Designing a minibinder against a MarR family transcriptional regulator from Brucella anthropi

Target, a MarR family transcriptional regulator from Brucella anthropi: MSTLTKQEMSRRRIILKDRLEESYFMRSHDFKPETAEVWMAIADGYYGGYTVNVSAIARKTKIDKATVSRHVERLLQRDIPMVTRHERGQDTILRLAQYDLLNPTTTEFFQLRYQAIIDHAEALRSLGV
Starting binder, a minibinder of 80 residues: MLEKLNKKQKKKYDELLPIFRKAAKEKGMTDKQAQGASIIITFMKLGNGDEANELIDEVLEEYGITQEQMQAMFRALEKR

Predicted complex (target, then binder):
């Protein structure tokens, strides 16, 4: 009969703390969890150089289109919008405009996540990963 | 720049302006910088996307507001 080693438990705690830190950041900035997921999917497509629409986000996230649309509306209605919406004929295109350089929530999110990833990687390496 | 705003955008601009004027006084910033912040948020909420992106650099220059100052104004809006 085998049990998890203390070292493996410590490794798993690093992963869980990383996820919890992201969750706490999103909640402290008034993101509901699923809304944050939709925003991240949009940002990933935009930074990857893709034009993003509701259908593409629904497919990526496995969230139905109507629910994605409601999340997009929440992102647009924030005091500082987290996305921009563009109408192209009958299609709705979503972007993170160059506004991301001015958006303090976006800026803080990535700066904190860069540092957290580096710190957690170093901790995992010290634990033999 | 104000002359480029439609009726809906002007209404939003007028709603935001007092918030940024208060923040500008607290931060030692000018009234012109407060106007620039109100224009940028108006474009972010009600603009045409691609055109708004191109106009942001123009607004920062015309209204004399740096990116750091603009972010401070955005934080003030969130904390009001």
């Amino acid at each position: 009969m085998s049990t998890l080693t203390k070292q493996e438990m410590s490794r798993r705690r690093i992963i869980l703390k990383d996820r919890l830190e992201e969750s706490y950041f999103m909640r402290s900035h008034d993101f509901k969890p699923e809304t944050a997921e939709v925003w991240m999917a949009i940002a990933d497509g935009y930074y990857g150089g893709y034009t993003v629409n509701v259908s593409a986000i629904a497919r990526k996230t496995k969230i139905d289109k109507a629910t994605v649309s409601r999340h997009v509306e929440r992102l647009l209605q924030r005091d500082i919008p987290m996305v921009t919406r563009h109408e192209r004929g009958q299609d709705t295109i979503l972007r993170l405009a160059q506004y991301d350089l001015l958006n303090p929530t976006t800026t803080e999110f990535f700066q904190l996540r860069y540092q957290a990833i580096i710190d957690h990687a170093e901790a995992l390496r010290s634990l033999g990963v | 720049m104000l002359e480029k705003l439609n009726k809906k955008q002007k209404k939003k601009y007028d709603e935001l302006l007092p918030i940024f004027r208060k923040a500008a006084k607290e931060k030692g910033m000018t009234d012109k910088q407060a106007q620039g912040a109100s224009i940028i948020i108006t474009f972010m909420k009600l603009g045409n996307g691609d055109e708004a992106n191109e106009l942001i650099d123009e607004v920062l220059e015309e209204y004399g507001i740096t990116q750091e100052q603009m972010q401070a104004m955005f934080r003030a809006l969130e904390k009001r």

Every structure and every binding outcome here is computed, not measured, so read them as model predictions rather than experimental results.

The site on the target combines helix residues (Leu76, Gln77, Tyr99, Leu101, Leu102, Pro104, Thr105, Thr107, Glu108), strand residues (Thr84 to Arg88, and Arg95) and loop residues (Arg78 to Pro81, Ala97, Gln98, Asn103). It offers greasy surface beside charged groups: basic Arg88 and Arg95, acidic Asp79 and Glu108. In the starting model, binder helix 2 brings Met44 and Lys45 to the Arg78–Pro81 loop, helix 3 brings Asp50 to Arg95 and Ile56 to Tyr99, and helix 4 lays Gln67, Met70, Gln71 and Phe74 along Leu102. This design is the first incumbent; each variant is built on the incumbent of the moment.

What does the K45L variant do to predicted binding? Decline. The incumbent stays. Lys45, on binder helix 2, hydrogen-bonds through its side chain to the backbone of target Arg78 and rests against Asp79 and Pro81. Leu45 has no reliably modelled position. A likely reason for the loss is that leucine can neither make that hydrogen bond nor offer a positive charge to Asp79.

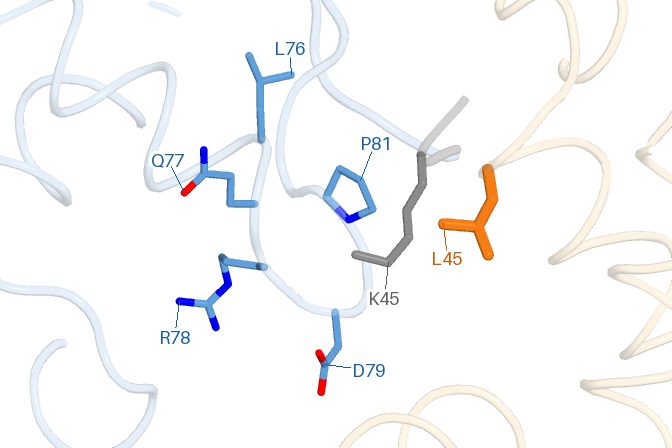
Close-up of K45L with target residues Leu76, Gln77, Arg78, Asp79 and Pro81; old side chain gray, new one orange, target blue. Dashes in these pictures mark polar contacts in a single prediction; a bond that most other predictions lack is treated as absent in the text.

Where does the I56Y variant land relative to the incumbent? Below it, by prediction, so the incumbent is kept. Ile56 sits on binder helix 3 and makes greasy contact with target Tyr99. The model does not settle where Tyr56 goes. Tyrosine is larger and carries a polar hydroxyl, so it may simply fit this spot less well.

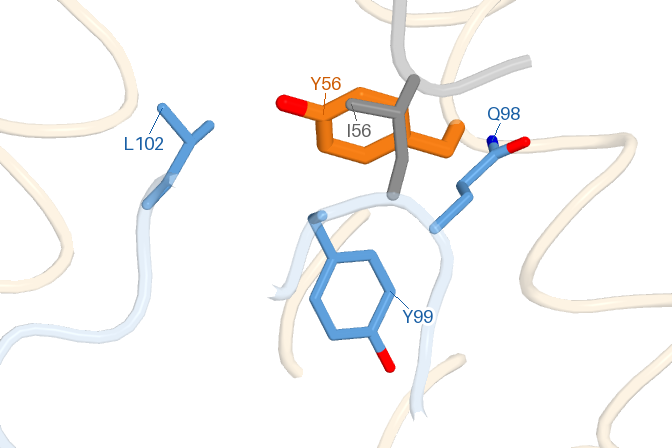
Close-up of I56Y with target residues Gln98, Tyr99 and Leu102.

K45R + I56H + E78A: keep or toss, on predicted binding? Toss; binding is expected to worsen, and the incumbent stands. Lys45 holds the Arg78 backbone, Ile56 touches Tyr99, and Glu78, on helix 4, lies against target Ile80. None of the three replacements is placed with confidence. Arginine keeps the positive charge, while histidine is more polar than isoleucine and alanine shorter than glutamate, but the changes came together and the loss cannot be assigned to any one.

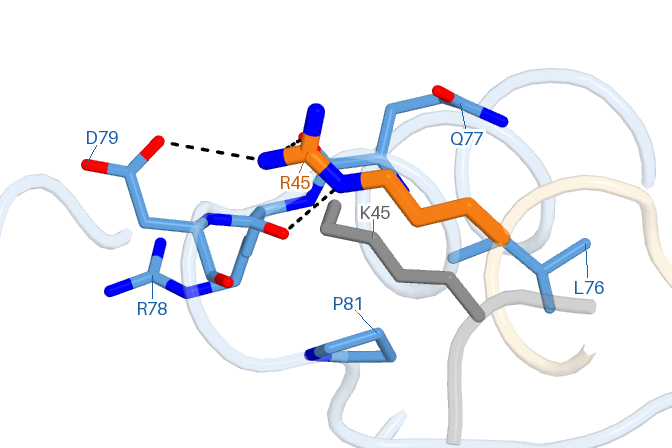
Close-up of K45R with target residues Leu76, Gln77, Arg78, Asp79 and Pro81.

Rank A52M + N53L + R80G against the incumbent: which is predicted to bind the target more strongly? The incumbent, which therefore remains. Ala52 and Asn53, on helix 3, only graze the target near Tyr99, with Asn53 also close to Ala97 and Gln98. Arg80, at the binder's C-terminal end, forms a salt bridge with target Asp79. The new side chains have no dependable placement. Glycine cannot make a side-chain salt bridge, which may contribute, though the three changes are not separated.

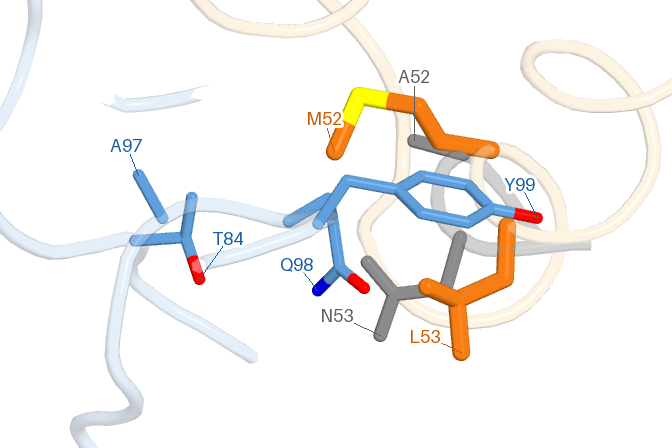
Close-up of N53L and A52M with target residues Thr84, Ala97, Gln98 and Tyr99.

What does the R75K variant do to predicted binding? None, or nearly so: it ranks about level, and the incumbent is retained. Arg75, on helix 4, lies against target Pro104, and Lys75 does the same. Both side chains are long and positively charged, which plausibly explains why the exchange is neutral.

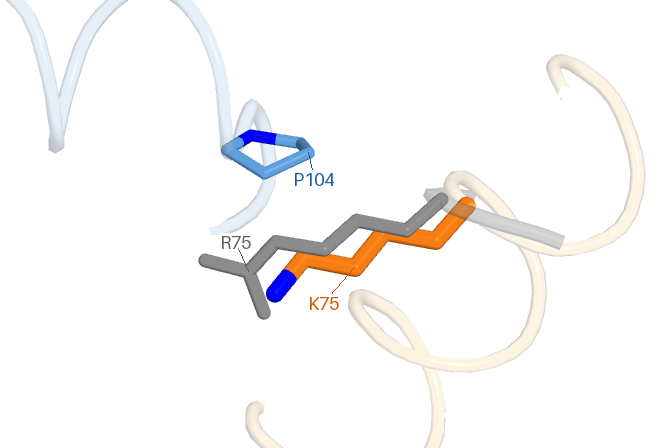
Close-up of R75K with target residue Pro104.

Where does the K45D variant land relative to the incumbent? Far below it, by prediction, and the incumbent stays. The change swaps a positive side chain for a shorter, negative one beside target Asp79. Asp45 itself is not confidently placed, but repulsion between like charges is a reasonable inference.

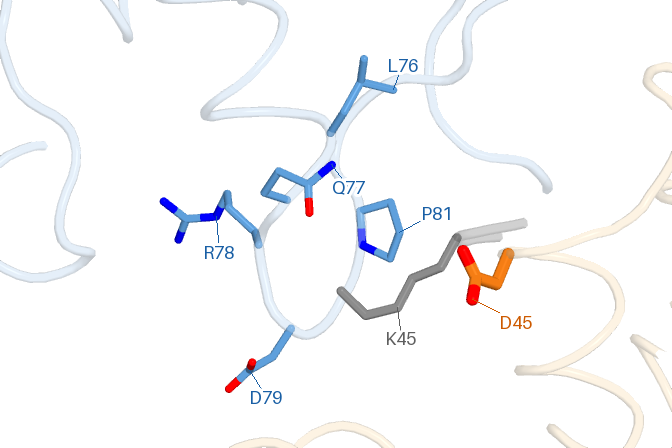
Close-up of K45D with target residues Leu76, Gln77, Arg78, Asp79 and Pro81.

K45E: keep or toss, on predicted binding? Toss; binding is expected to be far worse, and the incumbent holds. Glutamate is longer than aspartate, yet Glu45 also lacks a trustworthy position. The extra length brings no visible rescue, which suggests that negative charge near Asp79 is the problem.

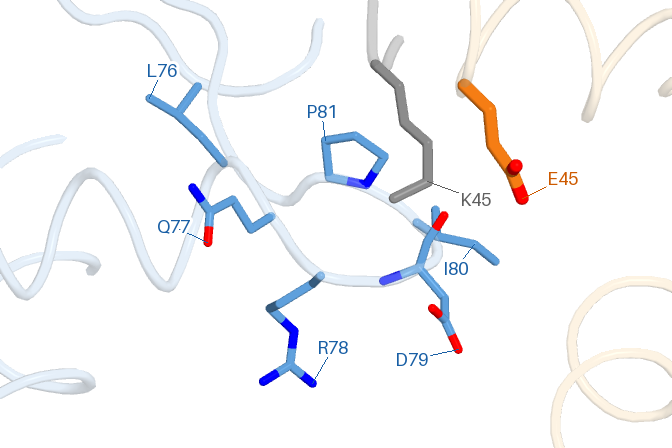
Close-up of K45E with target residues Leu76, Gln77, Arg78, Asp79, Ile80 and Pro81.

Rank N53E against the incumbent: which is predicted to bind the target more strongly? The variant, which becomes the new incumbent. Asn53 had only skimmed Ala97, Gln98 and Tyr99. Glu53 is modelled with a hydrogen bond to target His86, a salt bridge with Arg95, and contact with His86, Arg95 and Ala97. Nearby, Ile56 trades Tyr99 for Gln98. The likely gain is an acidic side chain meeting a basic one.

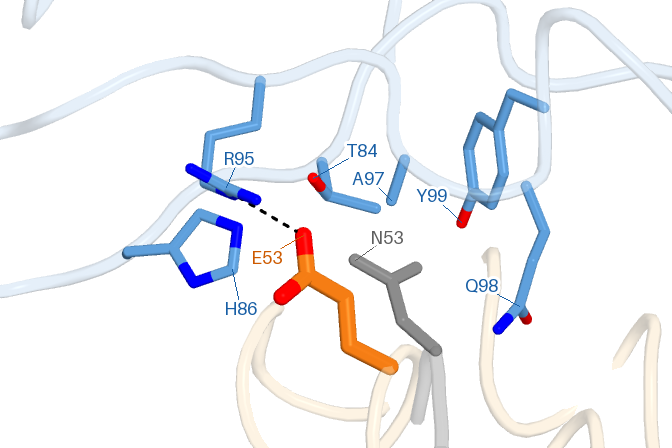
Close-up of N53E with target residues Thr84, His86, Arg95, Ala97, Gln98 and Tyr99.

What does the D31E + Q67N + R80E variant do to predicted binding? Decline. The N53E design remains the incumbent. Residue 31, on helix 2, has no lasting target contact before or after. Asn67, on helix 4, still touches Leu102, as Gln67 did. Glu80 loses the salt bridge that Arg80 makes with Asp79, and Met44 loses Pro81. A negative charge in place of Arg80 is a plausible contributor, but the changes are not tested apart.

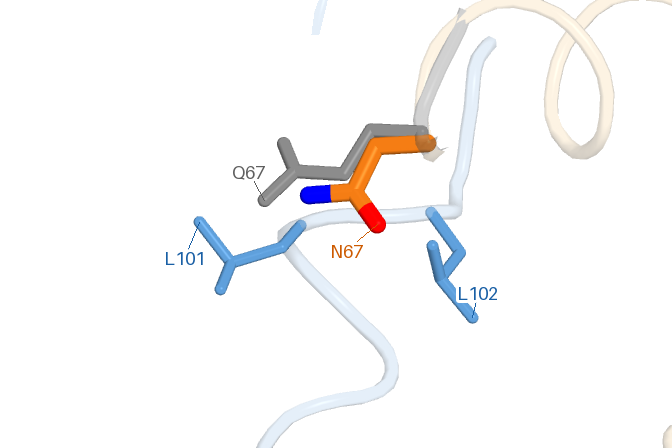
Close-up of Q67N with target residues Leu101 and Leu102.

Where does the D50E variant land relative to the incumbent? Far below it, by prediction, so the incumbent stays. In the current model, Asp50 at helix 3 hydrogen-bonds to target His86 through both its backbone and its side chain, and forms a salt bridge with Arg88. Glu50 keeps no lasting contact. Gly49 also loses its backbone pairing with Arg85, Met44 loses Pro81, and Glu53 loses its packing on His86, while Gln67 gains Leu101. The charge is unchanged, so the longer side chain is the likely culprit.

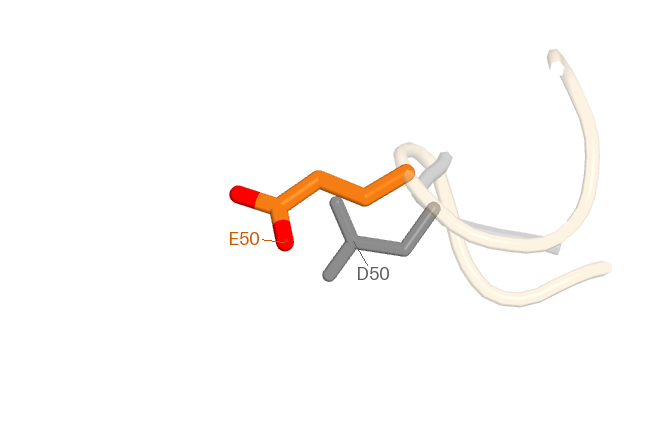
Close-up of D50E, with the old binder laid onto the new pose and no target residue close enough to be drawn.

Q71N: keep or toss, on predicted binding? Toss; binding is expected to worsen, and the incumbent is kept. Gln71, on helix 4, hydrogen-bonds through its side chain to the backbone of target Leu101 and touches Leu102 and Pro104. Asn71 retains only Leu102. Glu78 gains a hydrogen bond to Thr105, evidently without making up the difference. Asparagine has the same amide but is shorter, so it probably falls short.

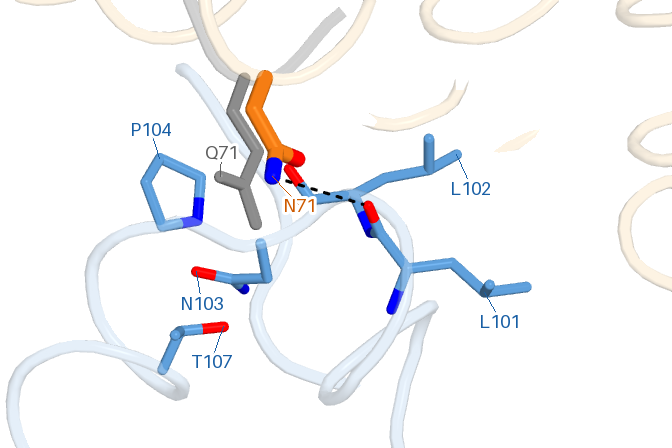
Close-up of Q71N with target residues Leu101, Leu102, Asn103, Pro104 and Thr107.

Rank Q71G against the incumbent: which is predicted to bind the target more strongly? The incumbent, which carries on. Gly71 has no side chain to reach the Leu101 backbone, and only grazes Leu102. Ile56 moves from Gln98 back to Tyr99 and Glu78 again picks up Thr105, but these shifts do not offset the decline. Losing the glutamine side chain is the simplest explanation.

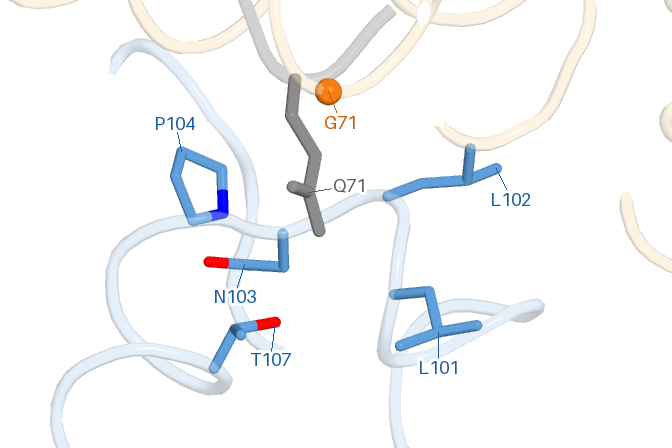
Close-up of Q71G with target residues Leu101, Leu102, Asn103, Pro104 and Thr107.

What does the K45D + R75Y + R80F variant do to predicted binding? Decline, and a large one; the incumbent stays. Lys45 now hydrogen-bonds to the backbones of both Gln77 and Arg78, Arg75 rests on Pro104, and Arg80 pairs with Asp79. No replacement is confidently placed. All three changes remove positive charge, two of them close to Asp79, which may explain the drop, although their shares cannot be divided.

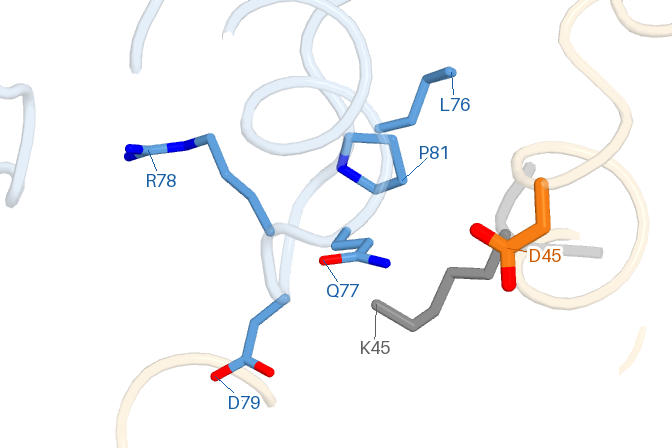
Close-up of K45D, with the variant laid onto the earlier design's pose, and target residues Leu76, Gln77, Arg78, Asp79 and Pro81.

Where does the D50N variant land relative to the incumbent? Below it, by prediction, and the incumbent is retained. Asn50 keeps both hydrogen bonds to His86, from backbone and side chain, but not the salt bridge with Arg88. Glu53 also loses its packing on Arg95, while Gln67 gains Leu101. Asparagine is close to aspartate in size but uncharged, so the missing charge is the probable cause.

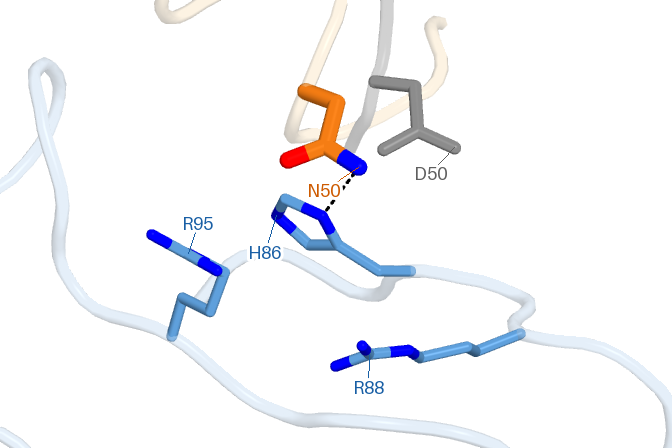
Close-up of D50N with target residues His86, Arg88 and Arg95.

K45A + E53Q + Q71S: keep or toss, on predicted binding? Toss; binding is expected to be far worse, and the incumbent remains. The changes touch the Lys45 hydrogen bonds, the Glu53 salt bridge with Arg95 and the Gln71 hydrogen bond to the Leu101 backbone. None of the new side chains is reliably positioned. Each is shorter or has lost its charge, which could weaken all three anchors, but the blame cannot be apportioned.

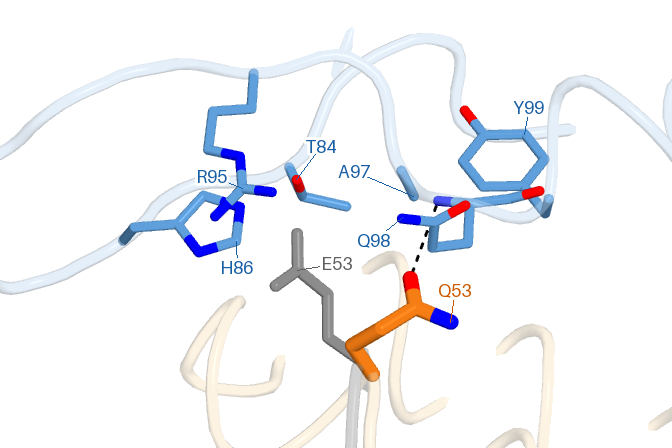
Close-up of E53Q with target residues Thr84, His86, Arg95, Ala97, Gln98 and Tyr99.

Rank M44A + A52I + L77M against the incumbent: which is predicted to bind the target more strongly? The variant, by a large margin, and it becomes the new incumbent. Ala44 still touches Pro81 and Tyr99, Ile52 only skims the target as Ala52 did, and Met77 adds Ile80 to its contact with Asp79. Around them, Ile40 gains Tyr99, Ile41 gains Ile80 and Lys45 regains Asp79, while Glu53 gives up its packing on Arg95. The smaller Ala44 may let helix 2 sit closer, but no variant separates the three changes.

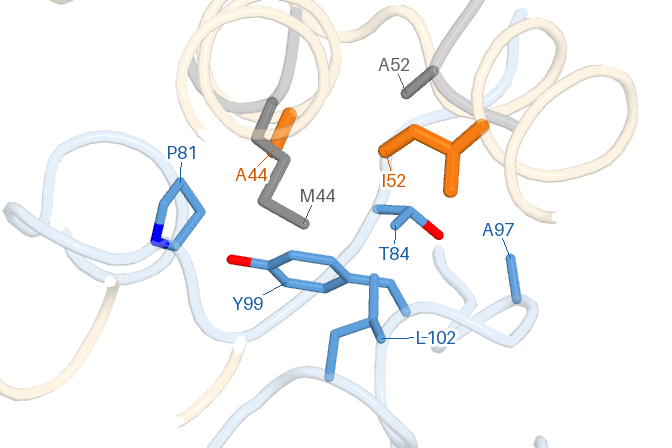
Close-up of M44A and A52I with target residues Pro81, Thr84, Ala97, Tyr99 and Leu102.

That last variant is the best design overall, predicted to be far better than the start. It carries N53E + M44A + A52I + L77M.

Final binder: MLEKLNKKQKKKYDELLPIFRKAAKEKGMTDKQAQGASIIITFAKLGNGDEIEELIDEVLEEYGITQEQMQAMFRAMEKR

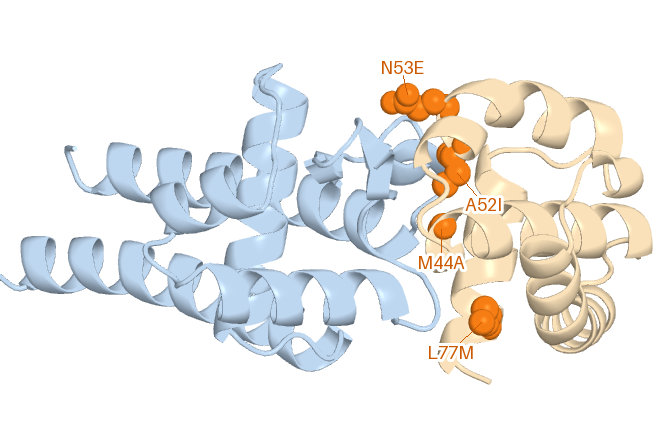
The whole final complex, target pale blue and binder pale orange, with the side chains that differ from the start as orange spheres.

What does this target want from a binder? Near the Arg78–Pro81 loop, the predictions favor lysine at 45: leucine and both acids fall short when tried alone, the acids most severely, and arginine and alanine appear only in losing combinations. At 50 they favor aspartate, which is both short and charged; glutamate and asparagine each lose one of those qualities and rank lower. At 53 they favor glutamate, which faces Arg95. At 71 they favor glutamine, long enough to reach the Leu101 backbone, over asparagine or glycine.

The greasy contacts come from Ile40, Ile41, Ala44, Ile56, Met70, Phe74 and Met77, set against Tyr99, Leu102, Ile80 and Pro81. Tyrosine at 56 is disfavored, while most of the others are little tested. At 75, arginine and lysine look interchangeable in the starting design; the final model gives Arg75 a salt bridge with Glu108. Arg80 pairs with Asp79, and every variant that replaces it ranks lower, though always alongside other changes. Small Ala44, Ile52 and Met77 are favored as a set, with their separate merits unknown. Above all, the predictions advise against placing negative charge beside Asp79, or shortening the side chains that reach the target's backbone.